Client: The target is the Esterase Ig-like N-terminal domain-containing protein from unclassified Catenibacterium.

Target sequence: MKHRGTQKVVVTGEDFGPAVKKTIIKLNQVIDLIDMNNLKVIEEKNGVLDEITGEEGIIRTEREIINAYISDEYGNKVNTASCYVAIELAISPSVGSPFIFHATTQLNNWCNPYRIYIYIYMVWMLIRILM

Starting nanobody, numbered sequentially: QVQLVESGGGLVQAGGSLRLSCAASGFTSDDNIMGWYRQAPGKQRELVAAIDDDGETFYADFVKGRFTISRGNAKNTVYLQMNSLSVEDTAVYYCATNEYTDGPGLLTAYWGQGTQVTVSS

Folding the sequences together gives this model.
């Protein structure tokens, strides 16, 4: 079952534009340990499929997790149990942008759709969270 | 109520193969994650593999490419193909899923009764 819980993303301004660098999820229970090897982050967004023709469509990408930890509600690491998990994601000029360029307007617009799925594969928890 | 029924366990020699099946019913939604867990005597239950309704999969490190989780055509059946079995794979295998209830985000875990897998040398 997909869970649409409270989730925040941190969008940073890079030299190559905005990027989704971090997500903060609220779980329905308090936990004291998270292992990034038991997590998966899938980004699903409208994007350019063919650079020559400009064809658009849905692109599904597994994002690289660089760190994960128990956090407060603002995504700051804590040393105690909490219901919040922060997940830091690798970004680059080609990875993590929530924007798509529309050649007809020559402007960047928010991708529609733009979705982040957070998978947690733990003994007590099998969930997928949709942003 | 979600109900899960496992089948396909049995006795097999080391190096052999088995295919486990889990028939599920009672889901209120098509979007779910189903998993296989196992528990050997005196050990804690551990996640083996999981698959969601979109086909996204997870495998525990000890699987090392030997097992494949898949979903049937109707998406109410989940399979675990187990190849290259060793004695360490001997356990009761459980099908499991979670379902959110209406309200403050409670998880309800559903487990099958389990199917015994025994690997002899």
């Amino acid at each position: 079952m997909k869970h649409r819980g409270t989730q925040k993303v941190v969008v940073t301004g890079e030299d190559f534009g905005p990027a989704v660098k971090k997500t903060i999820i609220k779980l329905n229970q308090v936990i004291d340990l998270i292992d990034m090897n038991n997590l998966k982050v899938i980004e699903e967004k409208n994007g350019v499929l063919d650079e020559i023709t400009g064809e658009e469509g849905i692109i599904r990408t597994e994002r690289e997790i660089i760190n994960a930890y128990i956090s407060d509600e603002y995504g700051n690491k804590v040393n105690t149990a909490s219901c919040y998990v922060a997940i830091e994601l690798a970004i680059s000029p080609s990875v993590g942008s929530p924007f798509i360029f529309h050649a007809t307007t020559q402007l960047n617009n928010w991708c529609n759709p733009y979705r982040i799925y957070i998978y947690i594969y733990m003994v007590w928890m099998l969930i997928r969270i949709l942003m | 109520q979600v109900q899960l029924v496992e089948s396909g366990g049995g006795l097999v020699q080391a190096g052999g193969s088995l295919r486990l099946s889990c028939a599920a019913s009672g889901f209120t939604s098509d979007d779910n994650i189903m998993g296989w867990y196992r528990q050997a005597p005196g050990k804690q239950r551990e996640l083996v593999a999981a698959i969601d309704d979109d086909g996204e999969t997870f495998y525990a490190d000890f699987v090392k490419g030997r097992f494949t989780i898949s979903r049937g055509n109707a998406k109410n059946t989940v399979y675990l193909q187990m190849n290259s079995l060793s004695v360490e794979d001997t356990a009761v295998y459980y099908c499991a899923t979670n379902e959110y209830t209406d309200g403050p985000g409670l998880l309800t875990a559903y487990w099958g009764q389990g199917t015994q897998v025994t690997v002899s040398s």

Consultant: All structures and binding outcomes here are computed predictions, not measurements.

Client: Judge the nanobody's F58N variant: does binding to the target drop?

Consultant: Yes, predicted binding drops sharply. In the parent, CDR2 residue F58 rests against target Y121. With asparagine there is no reliable pose, which suggests that a small polar amide cannot replace the contact between aromatic rings.

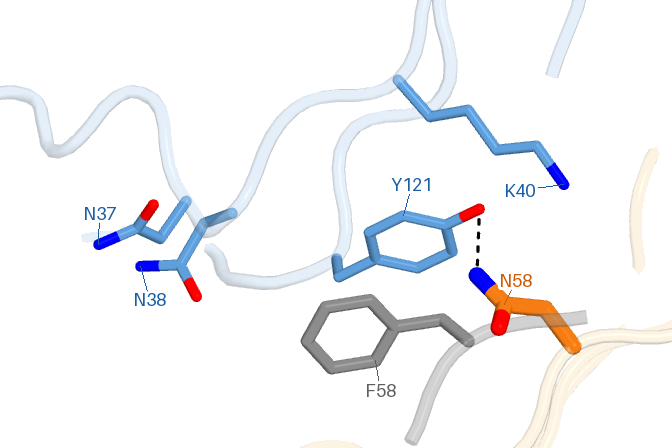
F58N beside target N37, N38, K40 and Y121, with the old side chain gray, the new one orange and target residues blue. The close-ups each come from a single predicted structure, whose polar contacts are dashed; the text follows the consensus of the predictions, so the two can differ.

Client: Assess whether F58V/E99I damages binding.

Consultant: It does; modelled binding suffers badly. Valine removes the ring facing target Y121, while E99 in CDR3 has no consistent contact to lose. The candidate cannot be placed with confidence, and the effects of the two swaps cannot be separated.

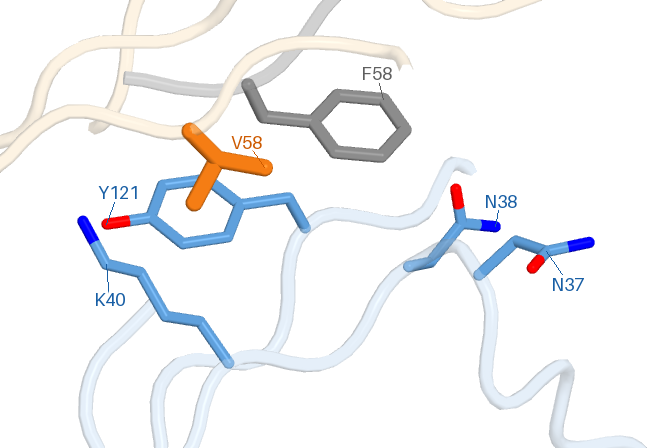
F58V near target N37, N38, K40 and Y121.

Client: Is the I33V variant a weaker or stronger partner?

Consultant: Weaker, the prediction says. I33 in CDR1 nestles among target Y119, L126, I127 and R128. Valine is only one carbon smaller, yet no dependable pose emerges, so filling this space probably matters.

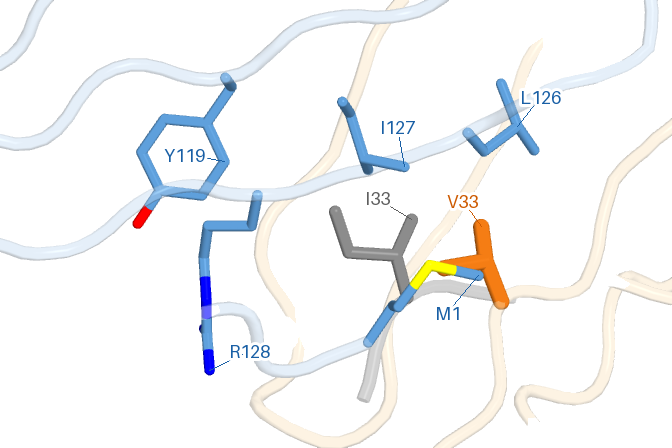
I33V among target Y119, L126, I127 and R128.

Client: Would F58E be preferred over the parent?

Consultant: No, the parent is predicted to bind far better. A carboxylate replaces the ring against target Y121, leaving the pose uncertain. Like the other swaps here, it points to a need for a broad nonpolar face. The starting design remains the parent.

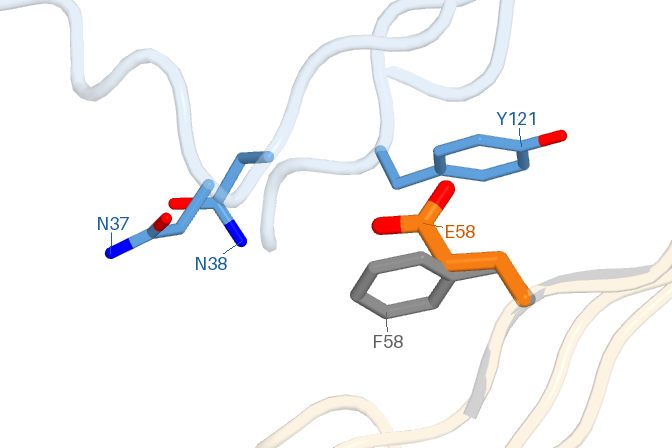
F58E laid onto the parent's pose, near target N37, N38 and Y121.

Client: Judge L106G: does binding drop?

Consultant: No, predicted binding climbs steeply. L106 in CDR3 only grazes target N28, whereas G106 hydrogen-bonds to it through the backbone. Binder Y100 and T101 also gain hydrogen bonds to N28, and Y100 packs against it, although binder D31 loses target M1 and binder L107 loses target I127. Glycine's flexibility may let the loop settle around N28. This candidate becomes the parent.

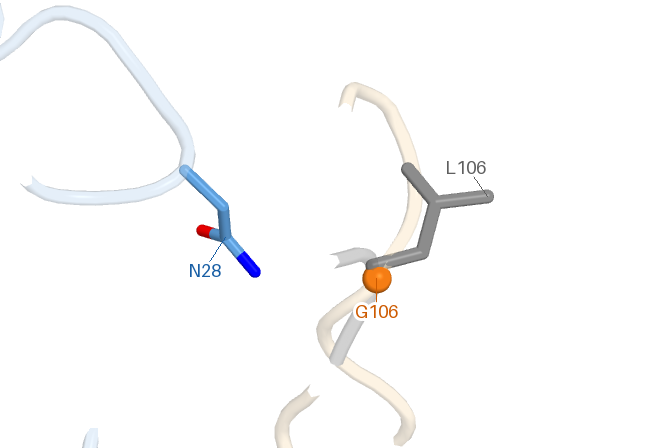
L106G beside target N28.

Client: Assess whether E56D damages binding.

Consultant: It does; computed binding suffers severely. E56 in CDR2 lies against target K40, I42 and Y119 and forms salt bridges with K40 and R60, though it sits near the target's negative E62. Aspartate gives no trustworthy pose. It keeps the charge on a shorter stem, so it may lack the reach for those contacts.

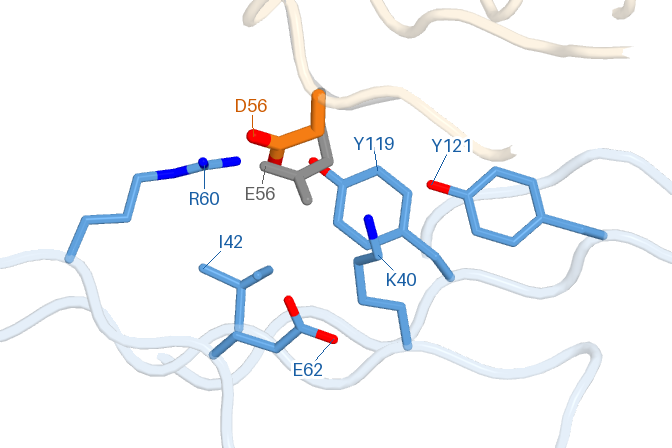
E56D laid onto the parent's pose, near target K40, I42, R60, E62 and Y119.

Client: Does E56I make a weaker or stronger partner?

Consultant: Stronger, by prediction. Isoleucine gives up the salt bridges, but still touches target Y119 and removes the like charge near target E62. Taken with aspartate, this suggests that nonpolar packing matters more here than charge. E56I carries forward.

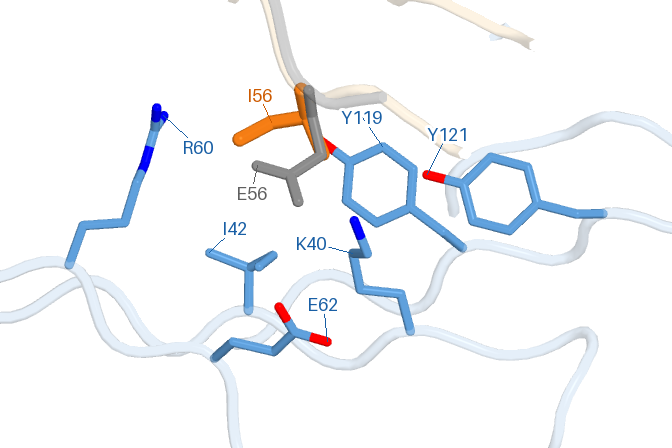
E56I near target K40, I42, R60, E62 and Y119.

Client: Would E99Y be preferred over this parent?

Consultant: No, the parent is expected to bind much better. Neither residue holds a steady target contact, but the hydrogen bonds from binder N98 to target L126 and from binder G106 to target N28 disappear. A new salt bridge between binder D31 and target R128 apparently cannot compensate. Position 99 may help shape CDR3.

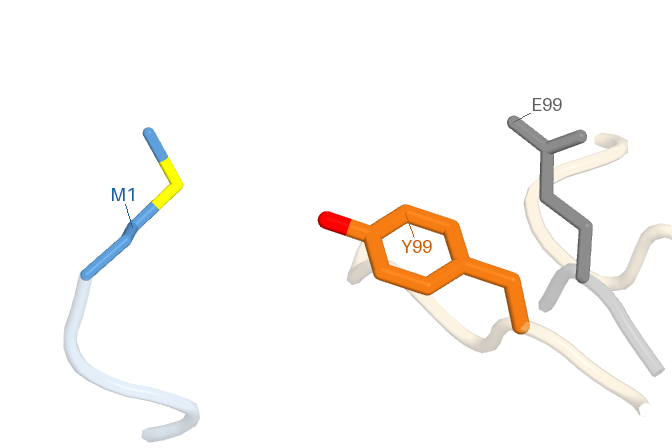
E99Y with target M1.

Client: Judge D53Q/D54L: does binding drop?

Consultant: No, it climbs in the model. These CDR2 aspartates form salt bridges with target R128 in the parent. Afterwards Q53 has no regular partner, L54 leans on target Y117, and binder D31 stops packing against target K2. Leucine against an aromatic ring may outweigh the lost charge pairs, but neither swap can be credited alone. Both join the parent.

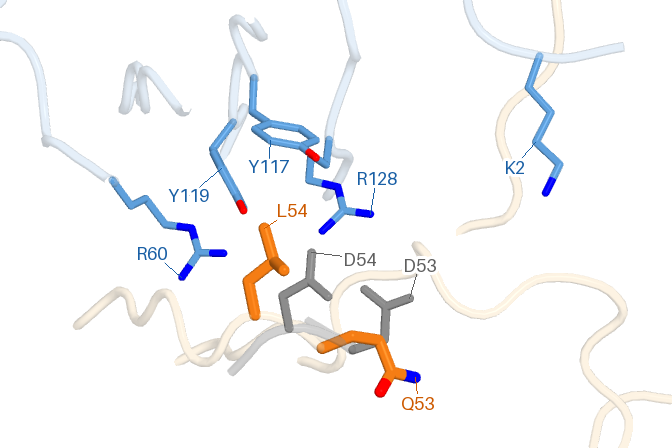
D53Q/D54L near target K2, Y117, Y119 and R128.

Client: Assess whether S29D damages binding.

Consultant: It doesn't; predicted binding is stable. Neither serine nor aspartate at this CDR1 position engages the target consistently, which probably explains the tolerance. The parent keeps S29.

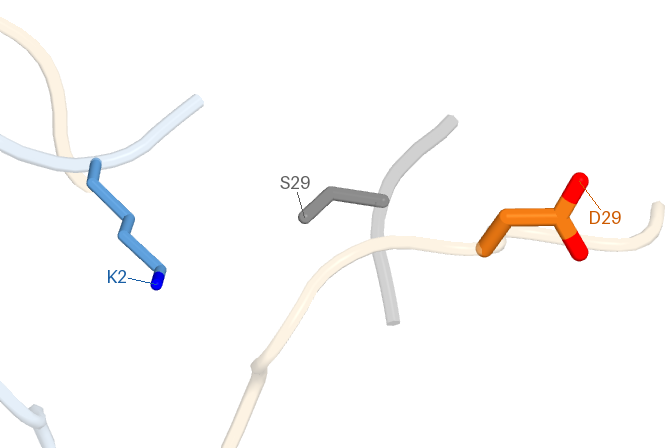
S29D with target K2.

Client: Is L107F a weaker or stronger partner?

Consultant: Weaker, it appears from the model. Both side chains at this CDR3 position meet target M125, but with phenylalanine, binder N98 no longer packs against target L126. The bulkier ring may nudge the loop aside. L107 stays.

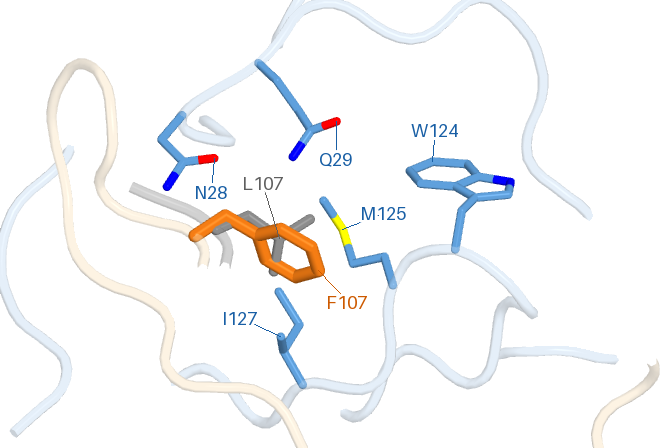
L107F near target N28, W124, M125 and I127.

Client: Would D52W be preferred over the parent?

Consultant: No, predicted binding is far better for the parent. D52 in CDR2 touches and hydrogen-bonds to target Y119 and forms a salt bridge with target R128. Tryptophan yields no convincing pose, plausibly because it removes that charge pairing and crowds the site.

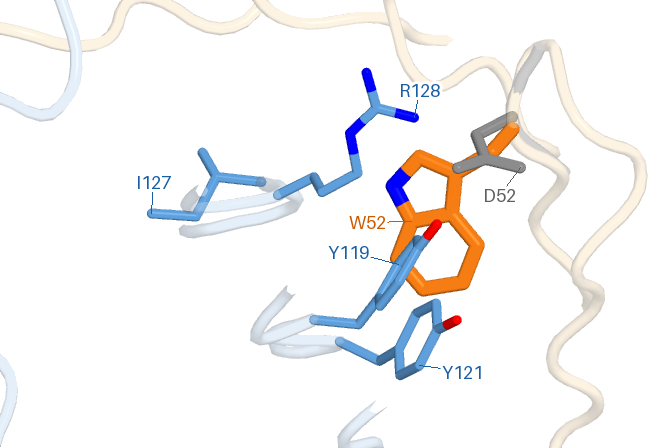
D52W laid onto the parent's pose, near target Y119, Y121, I127 and R128.

Client: Judge G35Y/Y100T: does binding drop?

Consultant: Yes, computed binding falls a long way. G35 in CDR1 just brushes target L126, while Y100 in CDR3 lies against target H3, N28 and I127 and hydrogen-bonds to the N28 backbone. The candidate's placement is uncertain. Crowding at 35, the lost ring at 100, or both could be responsible.

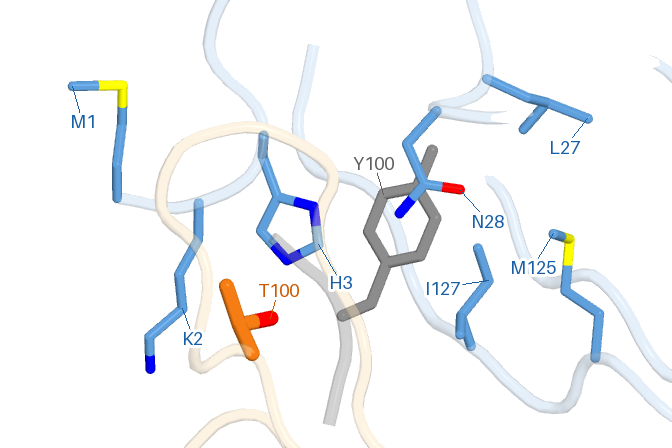
Y100T laid onto the parent's pose, near target H3, N28 and I127.

Client: Assess whether P104V damages binding.

Consultant: It does; modelled binding suffers. P104 in CDR3 hardly reaches target N28, whereas valine packs against it and the pose shifts. Binder Y37, G103 and G105 gain hydrogen bonds to target M122, Q7 and N28, respectively. However, binder I33 loses its packing with target R128, as do binder Y37 and N98 with target L126. Those losses seem to outweigh the gains, and P104 stays.

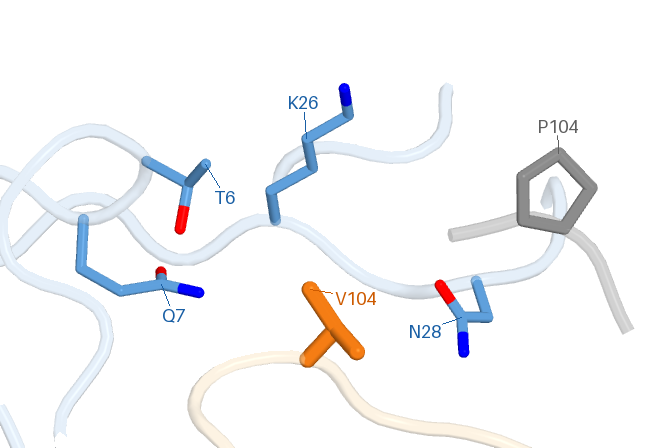
P104V near target Q7, K26 and N28, with the parent laid onto the new pose.

Client: Is D102N a weaker or stronger partner?

Consultant: Apparently neither, as predicted binding is about level. D102 in CDR3 skims target M1 through G5 and N28. Asparagine makes a hydrogen bond to target H3, which may merely replace one to water. The parent is unchanged.

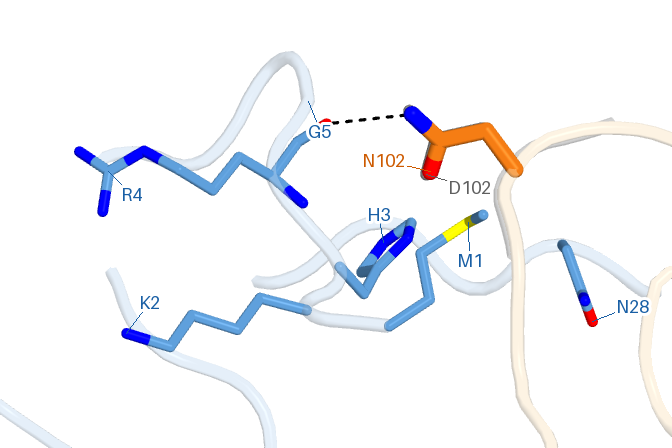
D102N near target M1 through G5 and N28.

Client: Would L54M be preferred over the parent?

Consultant: No; neither is predicted to bind better. Methionine keeps leucine's contact with target Y117 and also reaches target R60. Either nonpolar side chain seems adequate, and L54 stays.

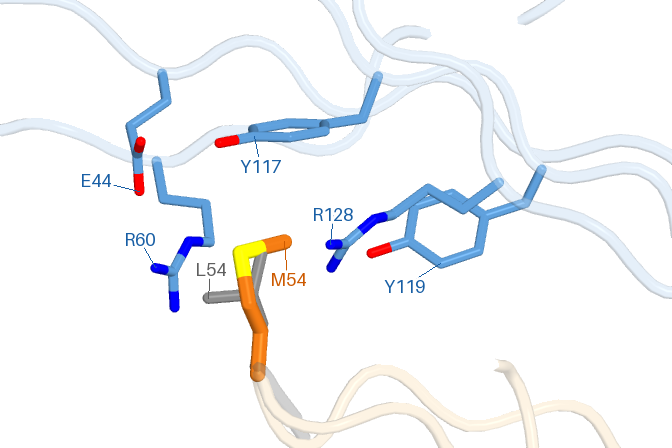
L54M near target R60, Y117, Y119 and R128.

Client: Which design ranks best overall?

Consultant: The one carrying D53Q/D54L/E56I/L106G. It is predicted to bind far better than the start, with a confidently modelled interface.

Its sequence: QVQLVESGGGLVQAGGSLRLSCAASGFTSDDNIMGWYRQAPGKQRELVAAIDQLGITFYADFVKGRFTISRGNAKNTVYLQMNSLSVEDTAVYYCATNEYTDGPGGLTAYWGQGTQVTVSS

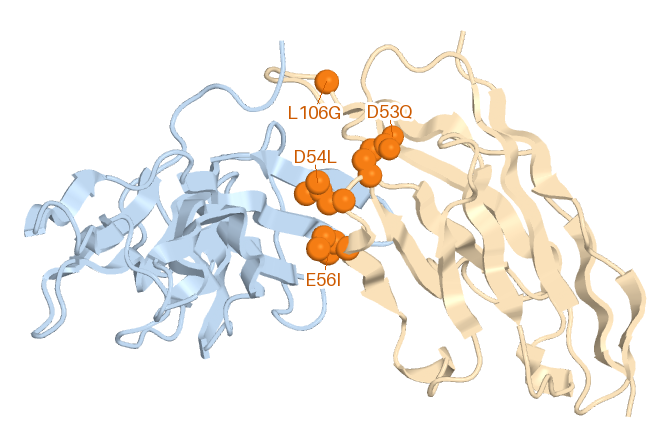
The whole final complex, with the target pale blue, the binder pale orange and side chains that differ from the start as orange spheres.

Client: What does this target want from a binder?

Consultant: The predictions favor nonpolar cover for the target's strand residues Y117, Y119, Y121 and L126. On the binder, that means an aromatic ring at 58, isoleucine at 33 and 56, and leucine or methionine at 54 alongside Q53. They also favor keeping D52 paired with target Y119 and R128, while the acids at 53, 54 and 56 are dispensable.

In CDR3, they favor glycine at 106, with Y100 and the loop backbone engaging target N28, binder N98 bonded to target L126, and leucine at 107 against target M125. Binder positions 29 and 102 tolerate the polar swaps tried.

They disfavor shortening I33, losing the F58 ring, aspartate at 56, valine at 104, and the bulky aromatics tried at 52, 99 and 107. An added contact is unlikely to help if it disturbs those around target L126.